The starting design was a nanobody (VHH) with no reliably predicted position on its target, a bacterial VapC family toxin from a type II toxin-antitoxin system.

Target: MRLLLDTHVLLWAAGEPEKLSKTARSLLVDESNVLFFSSASIWEIVIKRGLGRDDFKVDPLRLRKMLVTNGYTEISVTSDHALAVDGLPLLHKDPFDRILLAQARSEGFSLVTSDEQLMKYGEGIISASADTQSGCGT

Starting nanobody: QVQLVESGGGLVQPRGSLRLSCAASGFDLLFAVMSWYRQAPGKEREMVSTIRVRSGETNYSDSVKGRFTISRDNAKNTVYLHMNSLKPEDTAVYYCNAKGLYGEPWGQGTQVTVSS

Co-folded model of the target and the binder:
């Protein structure tokens, strides 16, 4: 599969792997999957780290270097990606999540996300959240 | 808490083989450059092998090329050092190290002794 990882999924994989569901972790460790990250996620980390957000205290330069060194592929935000955001229903307001979803759909990637509200957009979105706390199995 | 635990060391005859393990906890190997180092008595710690876990890119010191192989098991969050054709000069404490966003933790080490 070709997987675009949202910003929190990148941060969790790098530093809080216990927050990844078993399914999400299996997707990330499976070498048959091609993993992507967006320059938009790097930008989000820069902005929110500068604002003092506790969940964004990762050095974005180190993160990007480690991702590339470990075989993750960076995708740039293009005008086509930005224009594709206009086609998304207003179910979610975060501009970073919206551009990530637009990029994933434009490139034919599945988006791996921690955000339940993004699941409302339908197909091609994979939850990264911990399995529902238990054998609710579901 | 990020921790590395080595195991698999022991006493072995020359030309023998051993497999060392380095199990990681508190972080996922996906974002790590994992390394094996060794330190013989009275010598400085030296690099043996490295692996960039996700890409699979490996490097070896000249003294072990062709004899040692670094590998990983991502499902077990573990890195291995397969040591073949062991020599008395390979006798050392072997340490694993991770380089990642959380710093550069070291394991406690495992003793490898190749009898002469």
């Amino acid at each position: 599969m070709r997987l675009l990882l949202d910003t929190h999924v990148l941060l969790w994989a790098a530093g809080e792997p216990e927050k990844l569901s078993k399914t999400a972790r299996s997707l990330l460790v499976d070498e048959s999957n091609v993993l992507f990250f967006s320059s938009a996620s790097i930008w989000e980390i820069v902005i929110k780290r500068g604002l003092g957000r506790d969940d964004f205290k990762v050095d974005p330069l180190r993160l990007r270097k480690m991702l590339v060194t470990n075989g993750y592929t960076e995708i740039s935000v293009t005008s086509d990606h930005a224009l594709a955001v206009d086609g998304l229903p207003l179910l979610h307001k975060d501009p970073f999540d919206r551009i990530l979803l637009a990029q994933a759909r434009s490139e034919g990637f599945s988006l791996v996300t921690s955000d339940e509200q993004l699941m409302k957009y339908g197909e091609g979105i994979i939850s990264a959240s911990a399995d529902t706390q238990s054998g609710c199995g579901t | 808490q990020v921790q590395l635990v080595e195991s698999g060391g022991g006493l072995v005859q020359p030309r023998g083989s051993l497999r060392l393990s380095c199990a990681a906890s508190g972080f996922d190997l996906l974002f790590a450059v994992m390394s094996w180092y060794r330190q013989a008595p009275g010598k400085e710690r030296e690099m043996v092998s490295t692996i960039r876990v996700r890409s699979g890119e490996t490097n070896y010191s000249d003294s072990v090329k062709g004899r040692f192989t670094i590998s990983r098991d991502n499902a077990k969050n573990t890195v291995y050092l397969h040591m073949n054709s062991l020599k008395p000069e390979d006798t050392a404490v072997y340490y694993c190290n991770a380089k990642g966003l959380y710093g550069e933790p070291w394991g406690q080490g495992t003793q490898v002794t190749v009898s002469s």

All structures and effects on binding were computed, not measured. Residues were numbered sequentially along each chain, not by an antibody scheme. Each round mutated the best design so far, called the template.

## Round 1: F31L+G100N

Neither Phe31 in CDR1 nor Gly100 in CDR3 had assignable contacts. Predicted binding was stronger with the pair of mutations, and this became the template. Leu31 nestled against target Ala13, Ala14, Leu67 and Tyr72, while the Asn100 backbone hydrogen-bonded to target Arg62. Leucine plausibly suited this hydrophobic patch, although neither mutation was tested alone.

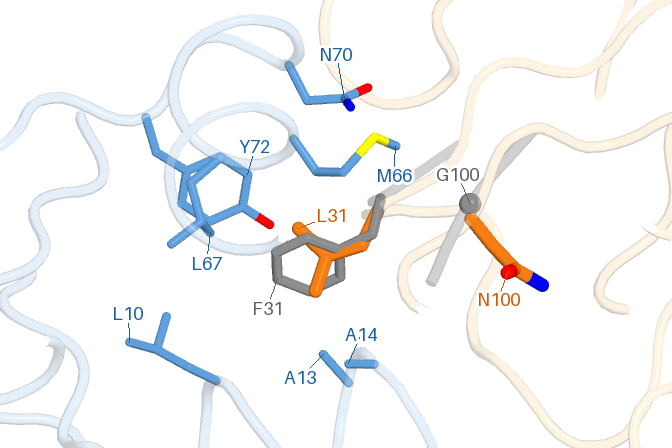
F31L+G100N near target Ala13, Ala14, Leu67 and Tyr72, with old side chains gray, new ones orange and target residues blue. Only one of the repeated predictions is pictured each time, with dashes for its possible hydrogen bonds; the text follows the consensus of the predictions, so the two can differ.

## Round 2: S55I

Ser55 in CDR2 only grazed target Asn70. Isoleucine left predicted binding essentially unchanged and was not kept. It brushed target Thr69, Asn70 and Gly71, probably burying too little surface to matter.

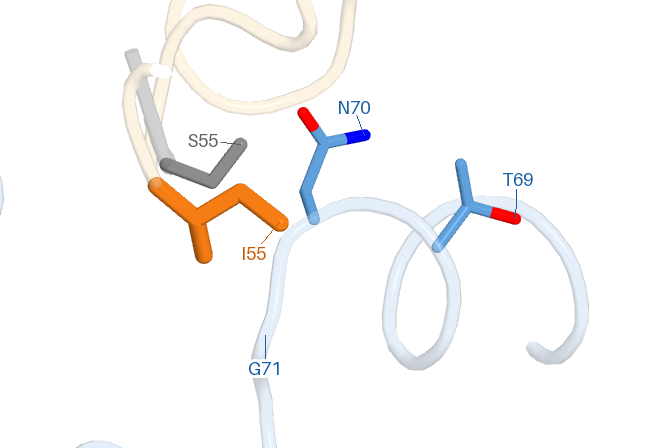
S55I beside target Thr69, Asn70 and Gly71.

## Round 3: F27Y+L30T

In CDR1, Phe27 skimmed target Ala13, Ala14, Gly15 and Pro17, and Leu30 rested on target Leu28 and Val29. The calculation strongly disfavored the pair, and no dependable pose remained. Small, polar threonine may have covered the aliphatic patch poorly, though the hydroxyl added at 27 could also have contributed.

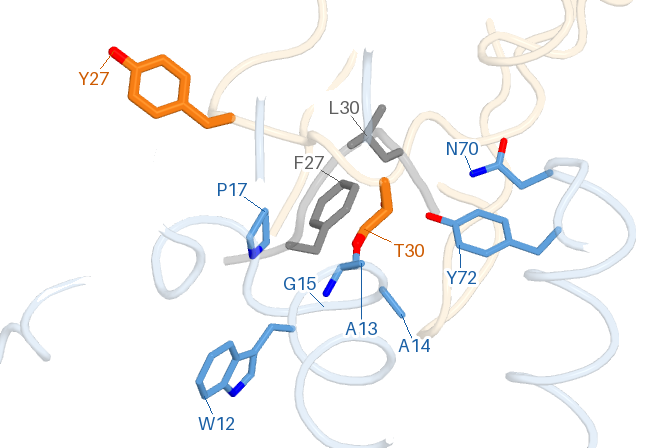
F27Y+L30T near target Ala13, Ala14, Pro17 and Tyr72.

## Round 4: L30I+V53N+S55F

Leu30 lay against target Leu28 and Val29, while Val53 and Ser55 lightly touched target Asn70. The predicted effect was negative. The variant could not be placed reliably, so no contacts showed which mutation was responsible.

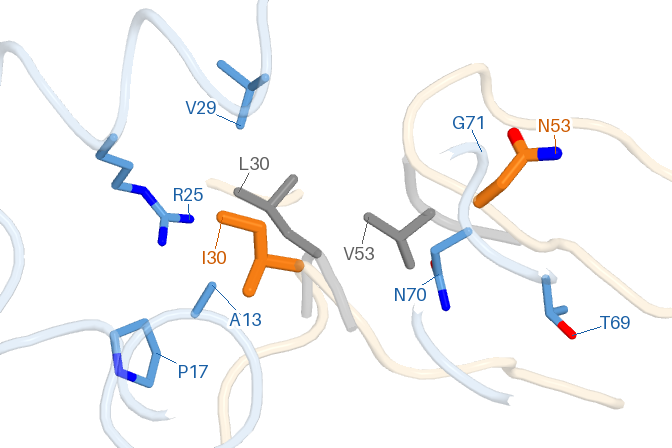
L30I+V53N near target Arg25, Val29, Thr69 and Asn70.

## Round 5: D28G+Y102F

Asp28 in CDR1 formed a salt bridge with target Arg25, leaned on target Ala13 and Pro17, and shared a backbone hydrogen bond with that alanine. Tyr102 in CDR3 covered target Gly15. Predicted binding was weaker, and the pose became uncertain, leaving the cause unresolved.

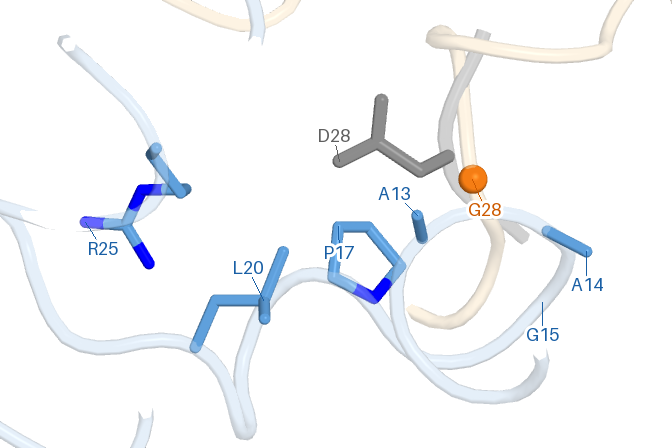
D28G near target Ala13, Pro17 and Arg25.

## Round 6: L101Q

Leu101 in CDR3 sat among target Ala14, Val58, Arg62 and Leu63, its backbone hydrogen-bonded to the arginine. Glutamine was predicted to destabilize the complex, and no clear pose emerged. This single mutation suggested a need for a nonpolar side chain, since burying an amide without hydrogen-bond partners is costly.

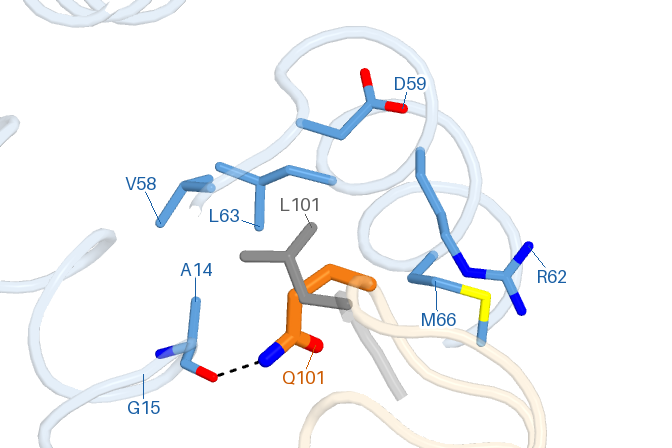
L101Q among target Ala14, Val58, Arg62 and Leu63.

## Round 7: D28T+Y102P

Asp28 engaged target Ala13, Pro17 and Arg25, and Tyr102 met target Gly15. Predicted binding was much weaker, with no trustworthy placement. Both β-branched threonine and cyclic proline restrict the backbone, so either might have distorted its loop.

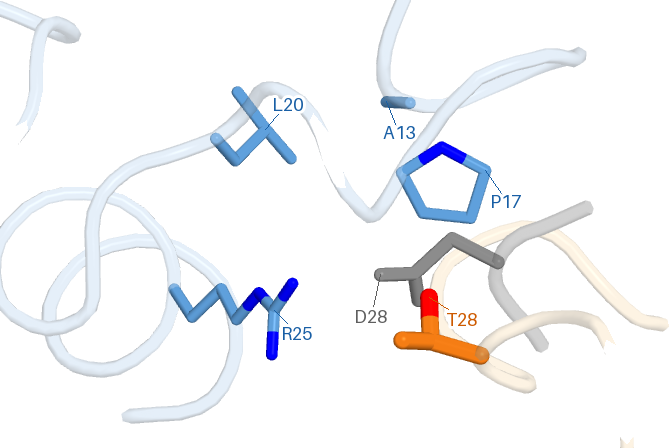
D28T near target Ala13, Pro17, Leu20 and Arg25.

## Round 8: D28G+S55I

Asp28 still held its salt bridge to target Arg25 and backbone bond to target Ala13, while Ser55 grazed target Asn70. The calculation strongly favored this pair, which entered the template. Gly28 bonded backbone to backbone with target Ala14, the Leu30 backbone gained a hydrogen bond to target Tyr72, and Ile55 made only light contacts.

Since S55I alone had been neutral, glycine probably mattered more, perhaps by letting CDR1 settle differently. Its failure alongside Y102F, however, showed that any benefit depended on context.

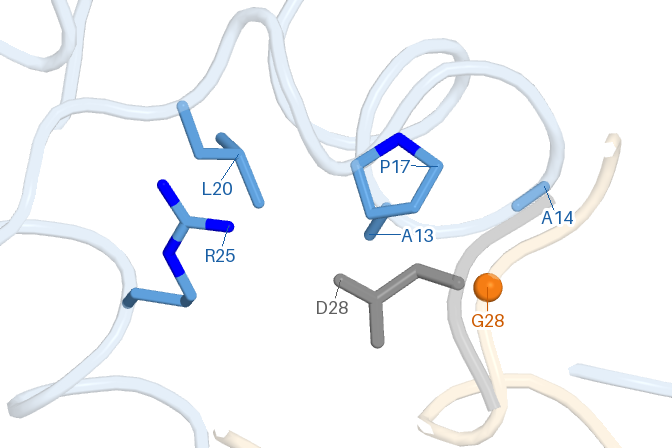
D28G beside target Ala13, Ala14 and Arg25.

## Round 9: G26T+N100Y

Gly26 in CDR1 just reached target Gly15, and Asn100 bonded through its backbone to target Arg62. The mutations had a negative predicted effect. Thr26 brushed target Glu18, while Tyr100 kept the backbone bond and lay on target Gly15. Elsewhere, hydrogen bonds to target Tyr72 and Asp30 disappeared, possibly outweighing the added packing.

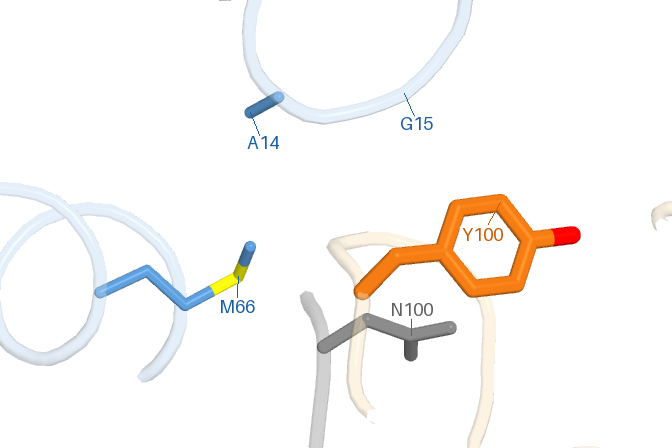
N100Y near target Ala14, Gly15 and Met66.

## Round 10: K99T+G103Y

In CDR3, Lys99 skimmed target Arg62 and Met66, and the Gly103 backbone hydrogen-bonded to that arginine. The pair was predicted to destabilize the complex greatly. Thr99 retained the light contacts, but Tyr103 lost the bond and merely grazed target Gly15. Binder Leu30 also lost its bond to target Tyr72. New contacts from binder Leu31 and Leu101 apparently could not compensate.

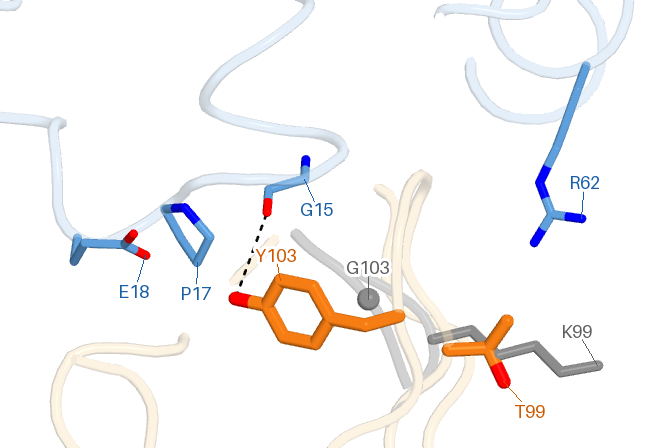
K99T+G103Y near target Gly15 and Arg62, with the old binder laid onto the new pose.

## Round 11: L30M+R52I+Y102F

Leu30 contacted target Leu28, Val29 and Tyr72. Arg52 in CDR2 leaned on target Thr69 and hydrogen-bonded to its backbone, while Tyr102 now only brushed target Gly15 and Arg62. Predicted binding was stronger, and all three mutations were carried forward.

Met30 kept the contacts with target Val29 and Tyr72, Ile52 pressed against target Thr69 and Asn70, and Phe102 covered target Ala14 and Gly15. Better nonpolar packing may have offset the hydrogen bonds lost at binder positions 52 and 54, though no mutation could be credited individually.

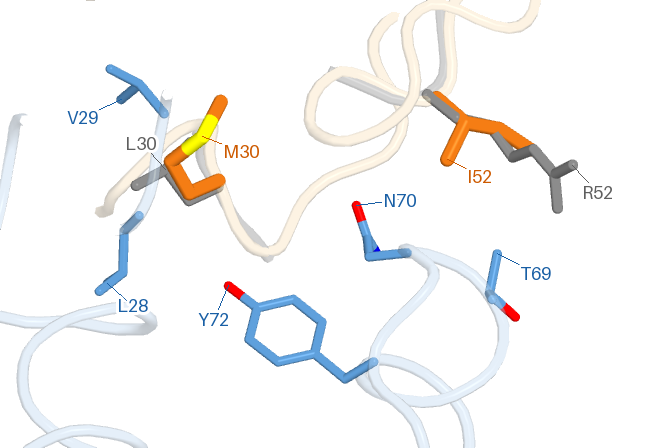
L30M+R52I near target Leu28, Val29, Thr69, Asn70 and Tyr72.

## Round 12: F27V+L101F

Phe27 lightly touched target Ala14, Gly15 and Pro17, and Leu101 occupied the patch formed by target Ala14, Val58, Arg62 and Leu63. This combination was disfavored by the calculation. Phe101 kept the same partners, but Val27 had no lasting contact, and CDR1 lost its backbone bonds to target Ala14 and Tyr72. Either change in size could have displaced that loop.

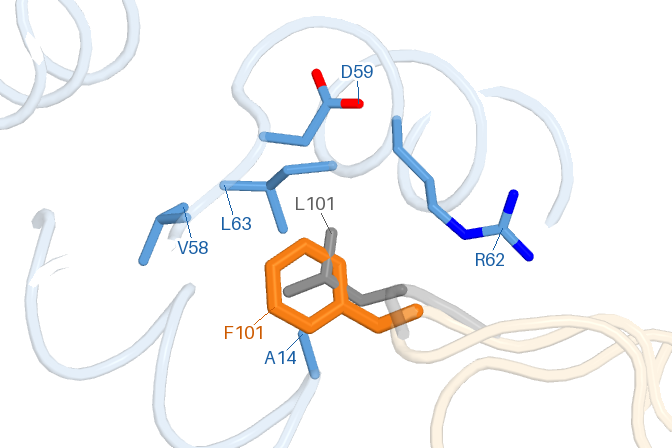
L101F among target Ala14, Val58, Arg62 and Leu63.

## Round 13: R54G

Arg54 in CDR2 hydrogen-bonded to the backbones of target Leu28 and Asn33 and lay against target Leu35 and Asn70. Glycine was predicted to stabilize the complex and joined the template. Its backbone bonded to target Asn70. Binder Met30 traded target Val29 and Tyr72 for Ala13 and Leu20, and binder Leu31 traded target Met66 for Ala13. Removing a long, charged side chain may have let both loops seat more comfortably.

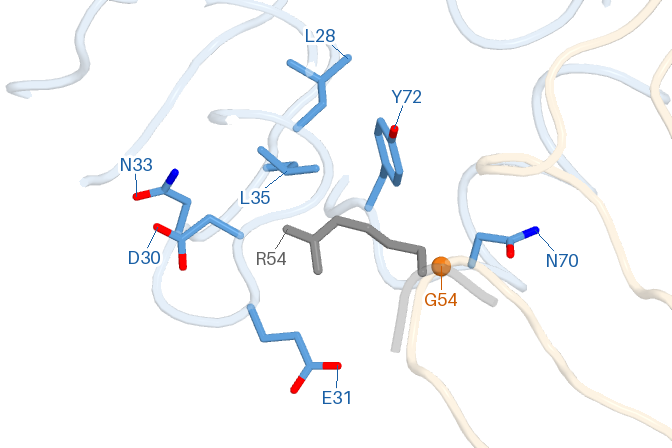
R54G near target Leu28, Asn33, Leu35 and Asn70.

## Round 14: I55L

Ile55 rested on target Asn70. The predicted effect of leucine was neutral, so isoleucine stayed. Leu55 contacted target Asn70 and Gly71, suggesting that either isomer could cover this surface.

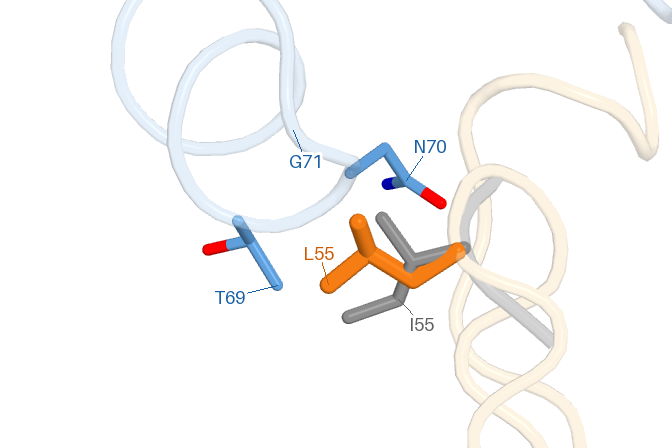
I55L beside target Thr69, Asn70 and Gly71.

## Round 15: F27E+I52T

Phe27 skimmed target Ala14, Gly15 and Pro17, while Ile52 covered target Thr69 and Asn70. Predicted binding became far weaker. Thr52 kept both partners, but Glu27 lay close to target Glu16 and Glu18. Binder Gly28 lost its backbone bond, and framework Arg72 lost its salt bridge to target Glu31. Repulsion between carboxylates was a plausible cause, though I52T could have contributed.

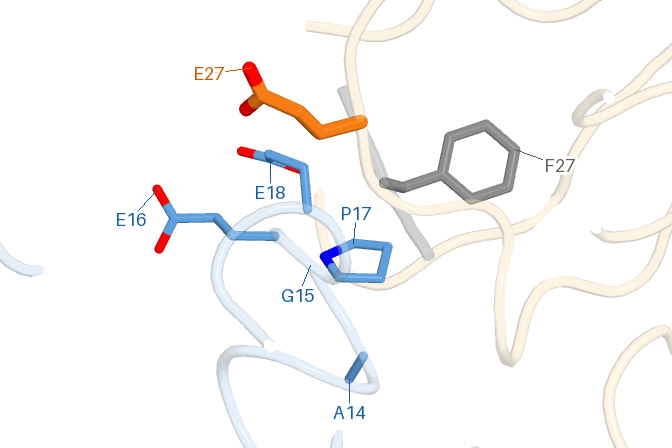
F27E near target Glu16, Pro17 and Glu18.

## Round 16: G28Y+L31R+F102W

Gly28 bonded to the backbone of target Ala14, Leu31 sat among target Ala13, Ala14, Leu67, Asn70 and Tyr72, and Phe102 lay on target Gly15. The predicted effect was strongly negative, and the pose was no longer well defined. A charge in the largely hydrophobic patch, or crowding by the added aromatic bulk, could have been responsible.

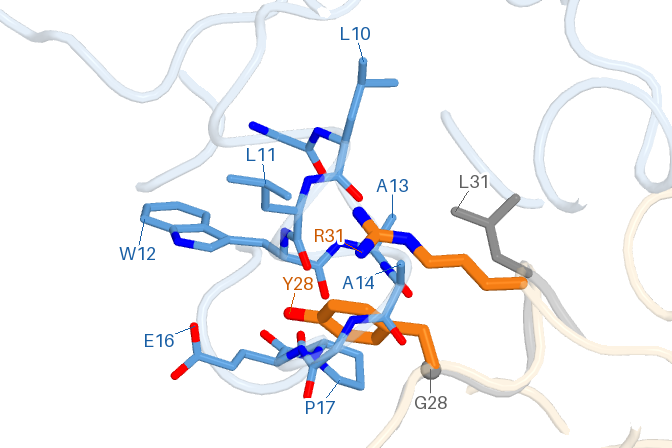
G28Y+L31R near target Leu10, Ala13 and Ala14, with the variant laid onto the template's pose.

## Round 17: N100Y+G103N

Asn100 and Gly103 both made backbone hydrogen bonds to target Arg62. The calculation heavily disfavored their replacement. Tyr100 preserved its bond, whereas Asn103 scarcely reached the arginine, and binder Gly28 lost its bond to target Ala14. As in round 10, glycine at 103 may have allowed a backbone shape that larger residues could not, although it was never mutated alone.

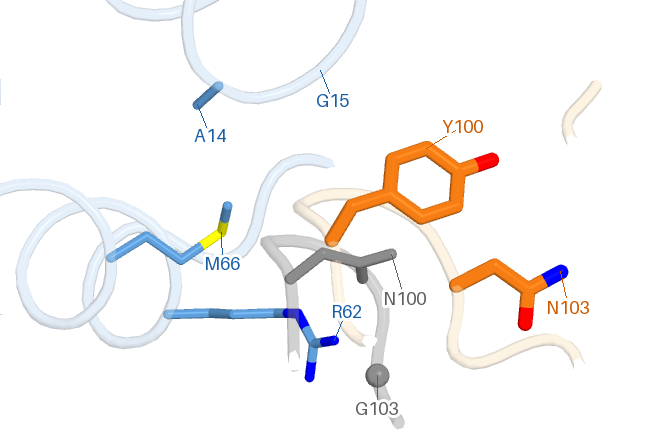
N100Y+G103N near target Ala14, Gly15, Arg62 and Met66.

## What the predictions favored

The best design came from round 13. It carried D28G+L30M+F31L+R52I+R54G+S55I+G100N+Y102F, with a confidently modelled interface and much stronger predicted binding than the start.

Final nanobody: QVQLVESGGGLVQPRGSLRLSCAASGFGLMLAVMSWYRQAPGKEREMVSTIIVGIGETNYSDSVKGRFTISRDNAKNTVYLHMNSLKPEDTAVYYCNAKNLFGEPWGQGTQVTVSS

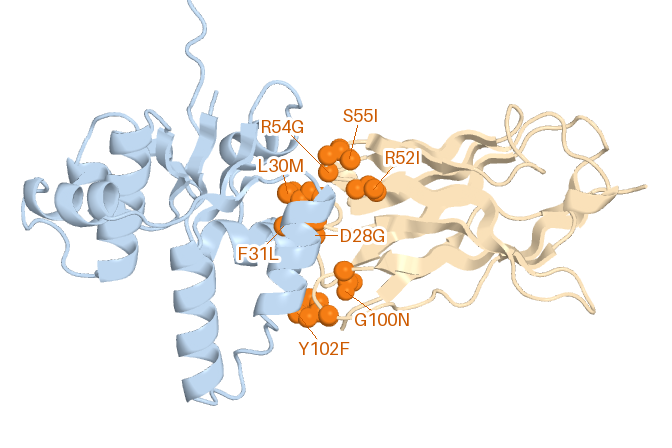
The final complex, with the target pale blue, the binder pale orange and side chains that differ from the start as orange spheres.

The predictions favored nonpolar side chains against this mostly helical surface. Central were binder Leu31, against target Ala13, Ala14, Leu67 and Tyr72, and binder Leu101, against target Ala14, Val58 and Leu63. Binder Met30, Ile52 and Phe102 extended the packing, and position 55 accepted isoleucine or leucine. Framework Arg72 and Asn74 met target Glu31 and Val29, respectively.

Hydrogen bonding came mainly from the binder's backbone: Gly28 to target Ala14, Val53 and Gly54 to target Asn70, and Asn100, Leu101 and Gly103 to target Arg62. Glycine at 28, 54 and 103 appeared to suit these close approaches.

The calculation disfavored polar glutamine at binder position 101. Less certainly, because the mutations came in combinations, it argued against replacing Phe27, especially with an acid near target Glu16 and Glu18, against a charge at 31, and against any side chain at 103.